Designing a minibinder against the spore protease YyaC

The target is the spore protease YyaC from Paenibacillus.

Target sequence: MMPGGKSAMERNSCLGGKKIVREHGLIPFFKLMAEDGVNTSGLWFVCIGTDRSSGDSLGPLTGTLLMEAGYANVIGTLAEPCDSDRLPRLLQRIPAGAVVLGIDACVGRPEAVGYFRLAREPIEPGRSMGRPLPPVGDWSIAAIVCENKGNPAFVLQRTPLNRVLTMARDIVKAVQNVFPLAVAEESMKR

Starting binder: DAYRDMVRRIFVHFGKQAIRQGQDPEEVRRAYRKNARDLGVEDPDELAEEIMARGQAEVEEEAS

This is the structural model for those sequences.
């Protein structure tokens, strides 16, 4: 039985029958994670994707921006993408007891492009279409970066980089808001 | 400033990739200049020219 404080996320119809939100929904989602006991030191980010097309780079861009902001518990960056070939090896870095947030790009309906699909469930990395891969994460964000239409490879190649980068920045800003690093909290106190 | 340099390198990386993968270079120039300007990246005309030069160089290298 879920407590009532976040009723919008707990009812099937509270987000219009969907868990798909604009960037303003990210902070409430992370606050729900914090209310469930997640803290900065125990939270690991698994940022799924490649650096070979803008449409598949949401994860690696987010991971790179998280590392730049000082977060250490990050898997998947532009320098070392968490793609299908690397994913099983990279997941071995996650310590027992960690809470994992999976972050990946996806395609969707035209009206959902630019939105985030949020869930308390793993993300299934398979859009790169190599082999069956295990589900990733206790919580997930799937960023809807482009329309699911026709040739997915062609559409992903042409995904506007400013949209993908803006969406990655939105995730990082929300993380910093709810799960700040200790130095940032200390400066706020003064 | 490290952040601004990183974002600029990101634009160059994906812009040259687009040219290498066969997108029309003039379309890439226009789209990446516009996207960079809209995101506030400095000197978007110079960035677009760097993308064009590096993308063309990679196409020529692969053809040799």
């Amino acid at each position: 039985m879920m407590p009532g404080g976040k009723s919008a996320m707990e009812r099937n119809s509270c987000l219009g029958g969907k868990k798909i939100v604009r960037e303003h929904g990210l902070i409430p989602f992370f606050k729900l994670m914090a209310e469930d006991g997640v803290n900065t030191s125990g939270l690991w980010f698994v940022c799924i994707g490649t650096d070979r097309s803008s449409g598949d780079s949401l994860g690696p861009l987010t991971g790179t921006l998280l590392m730049e902001a000082g977060y250490a518990n990050v898997i998947g960056t532009l320098a070392e993408p968490c793609d299908s070939d690397r994913l099983p090896r990279l997941l071995q870095r996650i310590p027992a007891g960690a809470v994992v947030l999976g972050i990946d790009a996806c395609v969707g309906r035209p009206e959902a492009v630019g939105y985030f699909r949020l869930a308390r469930e793993p993300i299934e990395p398979g859009r790169s279409m190599g082999r069956p891969l295990p589900p990733v994460g206790d919580w997930s964000i799937a960023a809807i970066v482009c329309e699911n239409k026709g040739n997915p490879a062609f559409v992903l190649q042409r995904t506007p980089l400013n949209r993908v980068l803006t969406m990655a920045r939105d995730i990082v800003k929300a993380v910093q808001n709810v799960f700040p690093l200790a130095v940032a909290e200390e400066s706020m106190k003064r | 400033d490290a952040y601004r340099d990183m974002v600029r390198r990101i634009f160059v990386h994906f812009g040259k990739q687009a040219i290498r993968q066969g997108q029309d270079p003039e379309e890439v120039r226009r789209a990446y200049r516009k996207n960079a300007r809209d995101l506030g990246v400095e000197d978007p005309d110079e960035l677009a020219e760097e993308i064009m030069a590096r993308g063309q160089a990679e196409v020529e290298e692969e053809a040799s």

All structures and binding changes here are computed predictions, not laboratory measurements.

Q: With the starting binder as the template, is predicted binding lower or higher with arginine in place of its Gln17?

A: Much lower. Gln17, in the first helix, only grazes the target's Asp51 and Arg52, whereas arginine rests against Arg52. Bringing two positive charges together may be the cost.

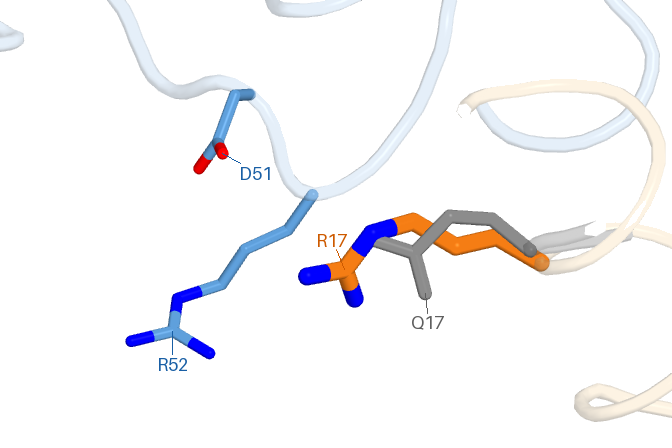
Arginine (orange) in place of Gln17 (gray), with the target's Asp51 and Arg52 (blue). Throughout, dashed lines are the polar contacts of just the one model drawn; the text counts only contacts that most of the models share.

Q: Does glutamate in place of the binder's Lys34 retain, exceed or fall short of the template's predicted binding?

A: It roughly retains it. Neither side chain at this second-helix position keeps contact with the target, which probably explains why reversing the charge matters little. The template stays.

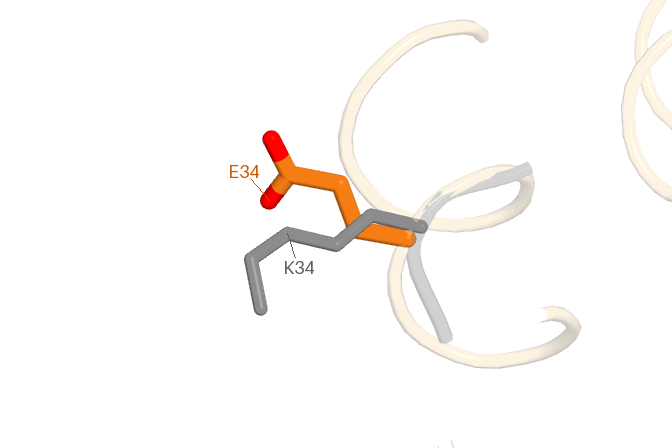
Glutamate in place of Lys34, with no target residue close enough to draw.

Q: Would alanine in place of the binder's Glu27 make modelled binding worse or better?

A: Worse. Neither residue, here in the second helix, holds a steady target contact, so the contacts do not explain the loss. Attraction between glutamate and the target's nearby Arg158 is one possibility.

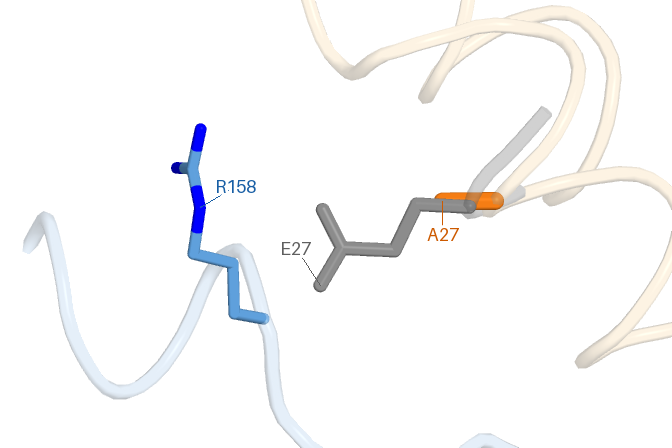
Alanine in place of Glu27, with the target's Arg158.

Q: Is asparagine in place of the binder's Met6 worth pursuing for binding?

A: No, it is predicted to bind far worse. Met6 lies against the target's Glu68, and with asparagine no reliable bound arrangement emerges. A shorter, polar side chain probably cannot supply methionine's flexible, nonpolar reach.

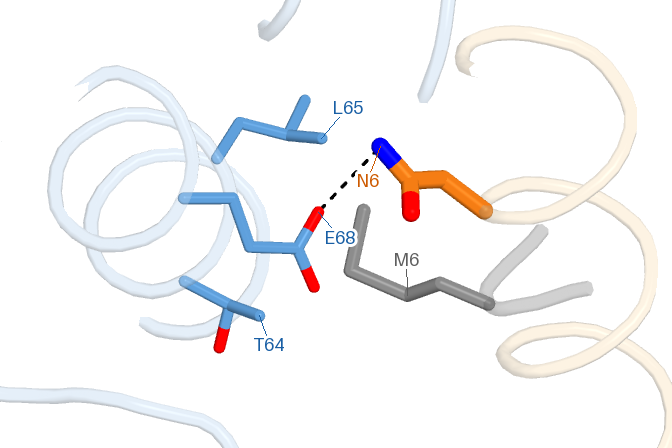
Asparagine in place of Met6, with the target's Thr64, Leu65 and Glu68.

Q: Is predicted binding lower or higher with asparagine in place of the binder's Glu27?

A: Much lower, and the binder's placement becomes uncertain. Again there is no steady contact to lose. Both swaps here remove a negative charge, and asparagine's weaker preference for helices may add to the penalty.

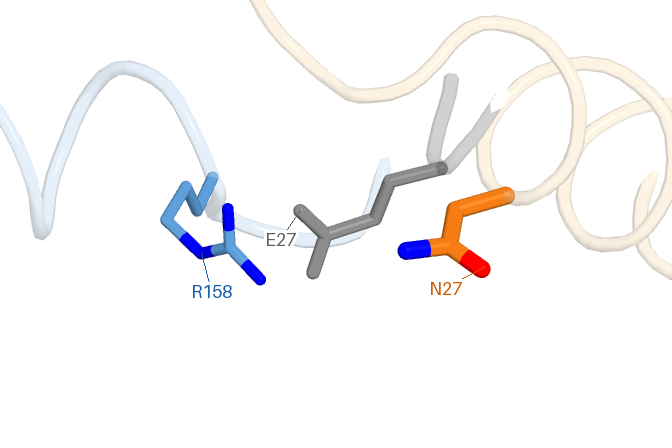
Asparagine in place of Glu27, with the target's Arg158.

Q: Does alanine in place of the binder's Leu39 retain, exceed or fall short of the template's predicted binding?

A: It exceeds it. Leu39 packs against the target's Leu165, while alanine merely brushes the target's Asn162. However, the binder's Asn35 now meets the target's Pro160 and hydrogen-bonds to the backbone of Leu161 and Asn162. Removing bulk seems to let the second helix settle closer. This variant becomes the template.

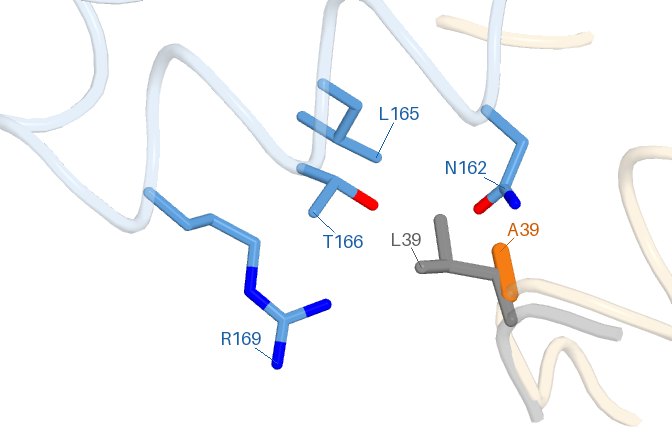
Alanine in place of Leu39, with the target's Asn162, Leu165, Thr166 and Arg169.

Q: Would valine in place of the binder's Phe11 make modelled binding worse or better?

A: Far worse. Phe11 reaches from the first helix to the target's Leu161, and the valine variant cannot be placed with confidence. Valine is also hydrophobic, but probably too short to fill the ring's space.

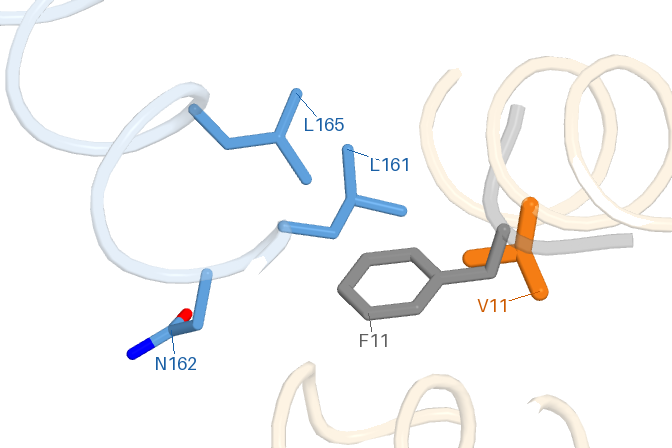
Valine in place of Phe11, with the target's Leu161, Asn162 and Leu165.

Q: Is arginine in place of the binder's Asn35 worth pursuing for binding?

A: No, predicted binding drops sharply. Asn35 nestles against the target's Pro160 and Asn162 and bonds to the backbone there, but arginine leaves no dependable model of the complex. A long, charged side chain probably cannot fit so close to the target's main chain.

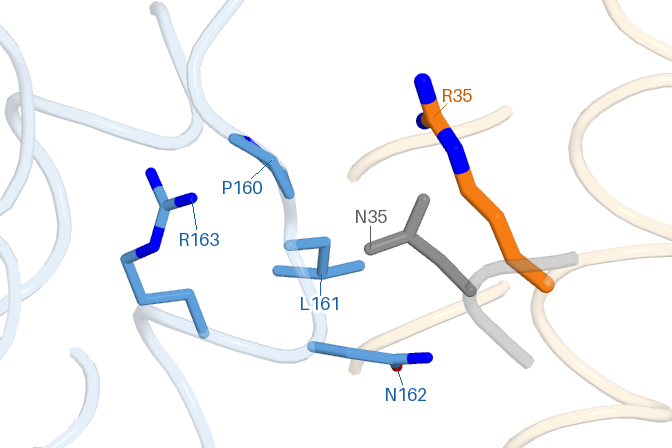
Arginine in place of Asn35, with the target's Pro160, Leu161, Asn162 and Arg163.

Q: Is predicted binding lower or higher with asparagine in place of the binder's Phe14?

A: Much lower. This first-helix ring sits among the target's Asp51, Ser53, Ser54, Ser57, Leu78 and Leu161. With asparagine, the binder has no convincing position. A small amide presumably leaves much of that space empty.

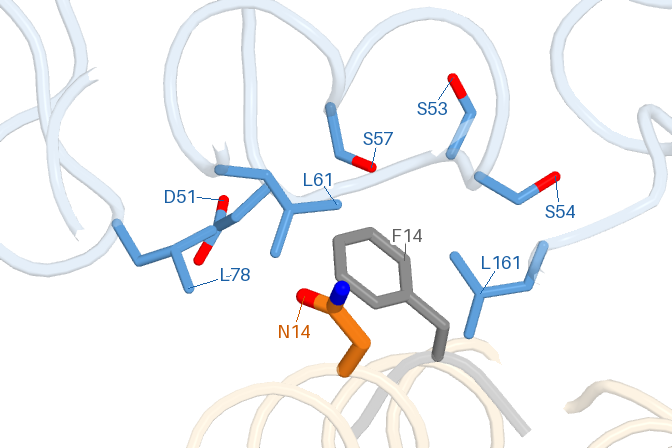
Asparagine in place of Phe14, with the target's Asp51, Ser53, Ser54, Ser57, Leu61, Leu78 and Leu161.

Q: Does serine in place of the binder's Phe14 retain, exceed or fall short of the template's predicted binding?

A: It falls far short. The binder shifts, with serine touching the target's Ser53 and hydrogen-bonding to Ser54 and Gln157. The binder's Arg9 gains a salt bridge to the target's Asp51, but its Met6 leaves the target's Glu68 for Leu78, and its His13 and Gln21 lose their bonds to the target's backbone. New polar contacts apparently cannot replace the ring's packing.

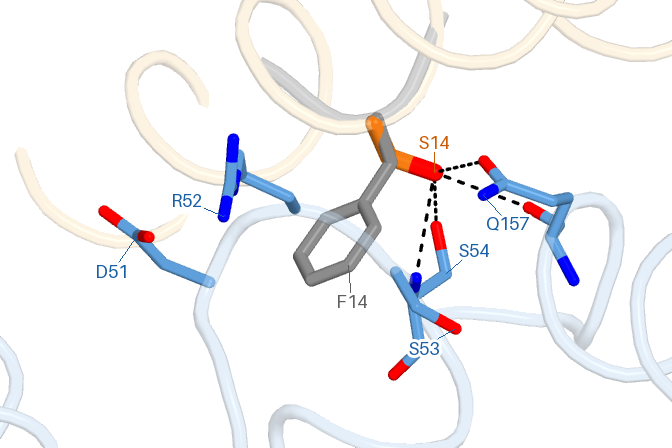
Serine in place of Phe14, with the old binder laid onto the new pose and the target's Asp51, Arg52, Ser53, Ser54 and Gln157.

Q: Would glutamine in place of the binder's Phe14 make modelled binding worse or better?

A: Far worse, with no trustworthy bound structure. Glutamine is longer than asparagine or serine but still lacks a broad nonpolar face. Together, these swaps suggest that the site needs hydrophobic bulk despite its polar lining.

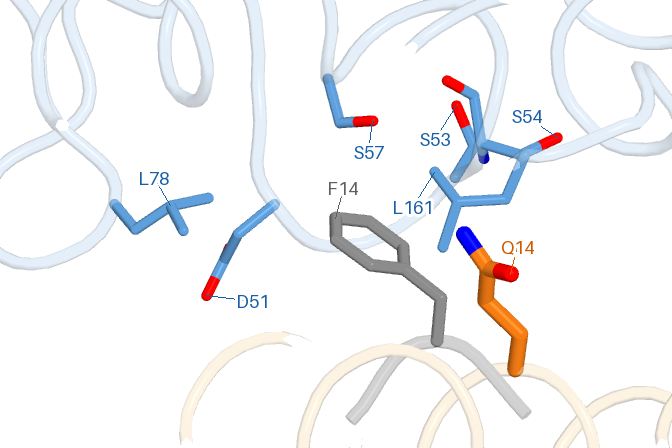
Glutamine in place of Phe14, with the target's Asp51, Ser53, Ser54, Ser57, Leu78 and Leu161.

Q: Is alanine in place of the binder's Met6 worth pursuing for binding?

A: No, it is expected to bind far worse, and its position on the target is unresolved. Alanine is nonpolar and suits helices, so its shared outcome with asparagine points to the length needed to reach the target's Glu68.

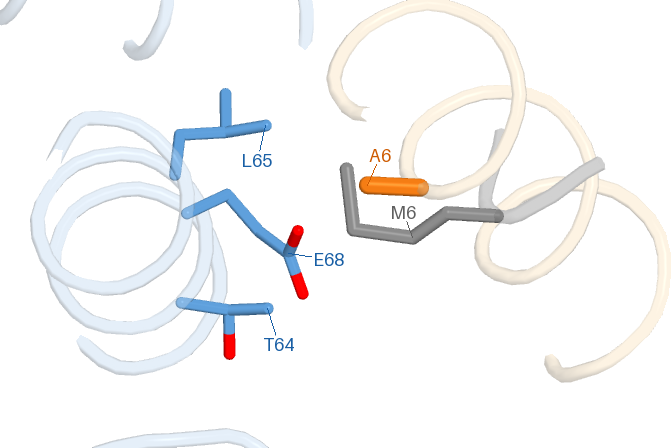
Alanine in place of Met6, with the target's Thr64, Leu65 and Glu68.

Q: Is predicted binding lower or higher with glutamine in place of the binder's His13?

A: Lower. His13 hydrogen-bonds to the backbone of the target's Asp51, whereas glutamine only skims Asp51 and Leu78. The binder's Met6 gains contact with the target's Leu65, evidently without compensating. Histidine's rigid ring may aim the bond better.

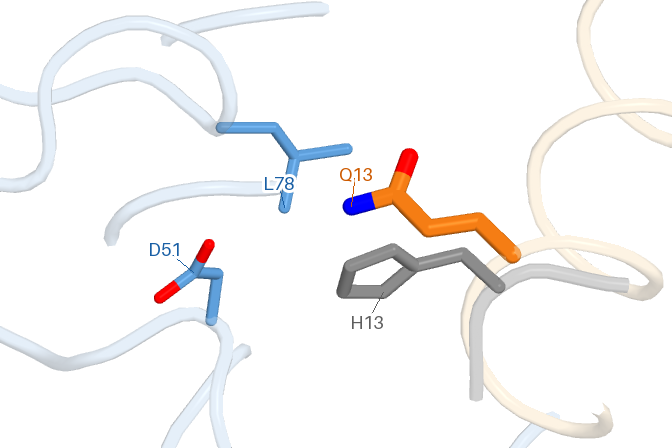
Glutamine in place of His13, with the target's Asp51 and Leu78.

Q: Does histidine in place of the binder's Phe11 retain, exceed or fall short of the template's predicted binding?

A: It falls far short, and no reliable placement is found. Histidine keeps a ring, but a smaller, polar one. Taken with valine, this suggests that packing on the target's Leu161 requires both size and hydrophobicity.

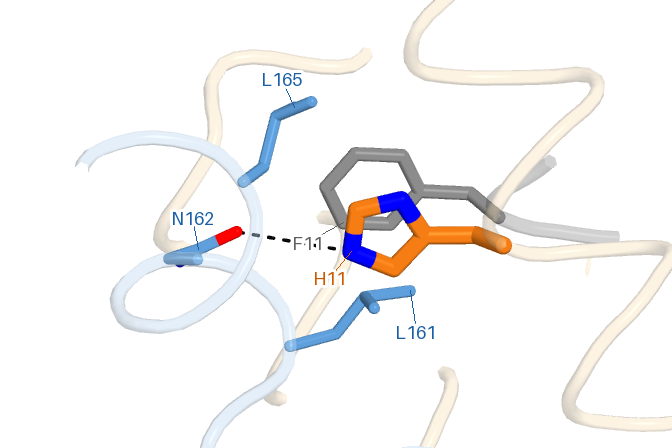
Histidine in place of Phe11, with the target's Leu161, Asn162 and Leu165.

Q: Would serine in place of the binder's Asn35 make modelled binding worse or better?

A: Better. Serine gives up asparagine's packing on the target's Pro160 and Asn162 but keeps the hydrogen bonds to the backbone of Leu161 and Asn162. The binder's Ala39 now rests against the target's Asn162. As arginine also suggested, room seems limited here. This variant becomes the template.

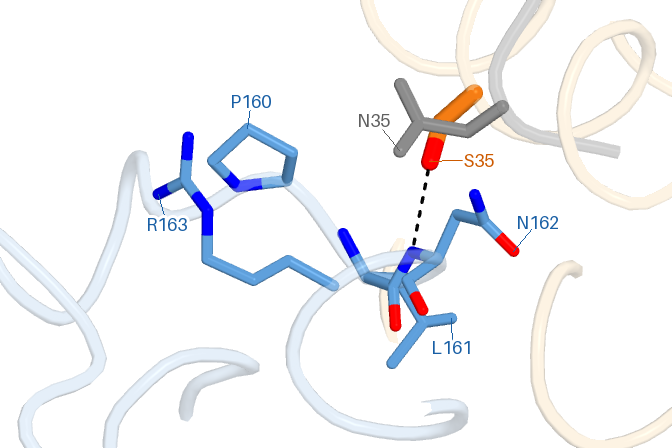
Serine in place of Asn35, with the target's Pro160, Leu161, Asn162 and Arg163.

Q: Is leucine in place of the binder's Arg33 worth pursuing for binding?

A: Not for binding, which is predicted to be essentially unchanged. Neither residue engages the target from this spot in the second helix, so the swap is not kept.

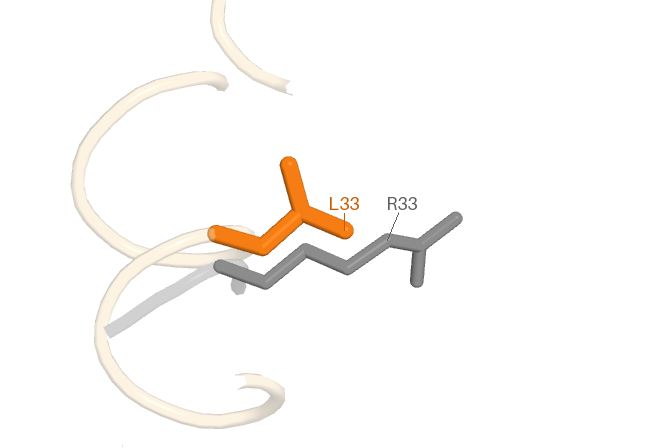
Leucine in place of Arg33, with no target residue close enough to draw.

Q: Is predicted binding lower or higher with isoleucine in place of the binder's Ala36?

A: Much lower. Neither residue holds a target contact, yet the interface rearranges. The binder's Val7, Ile10 and Gln23 lose their packing on the target's Leu165, Leu78 and Arg158, respectively. Its Tyr3, Arg9 and His13 gain contacts with the target's Arg169, Glu68 and Asp51, apparently too little in return. The branched side chain may disturb how the binder's own helices fit together.

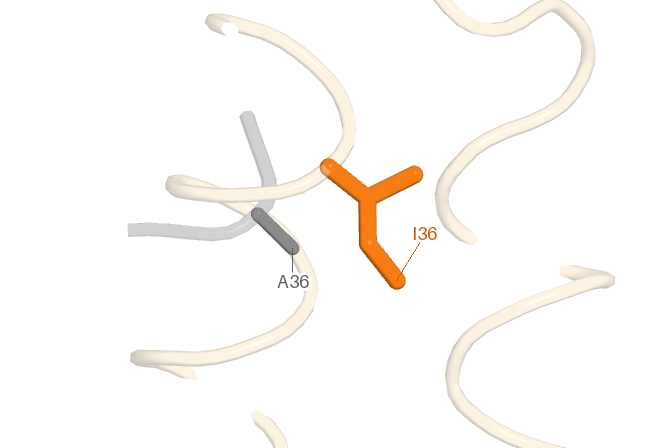
Isoleucine in place of Ala36, with no target residue close enough to draw.

The best design carries alanine in place of Leu39 and serine in place of Asn35. Its predicted binding is far better than the starting binder's, and its interface is modelled with confidence.

Final binder: DAYRDMVRRIFVHFGKQAIRQGQDPEEVRRAYRKSARDAGVEDPDELAEEIMARGQAEVEEEAS

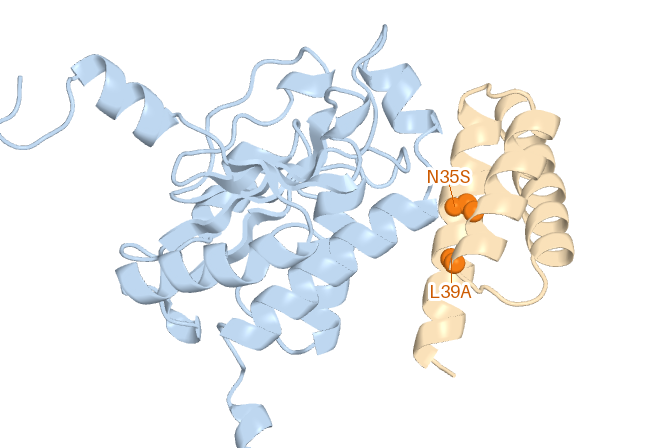
The final complex, with the target pale blue, the binder pale orange and the changed side chains as orange spheres.

For this target, the predictions favor a hydrophobic face on the binder's first helix: Phe14 between the target's Asp51 loop and its Leu78 and Leu161, Phe11 against Leu161, and a long side chain such as Met6 against Glu68. The binder's Val7, Ile10 and second-helix Tyr32 extend this packing, though they were never varied.

Polar contacts surround that face. The binder's His13 bonds to the target's Asp51, and its Glu27 forms a salt bridge with the target's Arg158 in the final model, which may explain why losing that charge was costly. Its untested Tyr3, Gln21 and Gln23 add hydrogen bonds.

On the second helix, the predictions favor small residues: serine at 35 to bond with the target's backbone, and alanine at 36 and 39. Positions 33 and 34 tolerate the swaps tried. The changes to avoid are smaller or more polar residues at 6, 11 and 14, glutamine at 13, arginine at 17, loss of the acid at 27, and extra bulk at 35 or 36.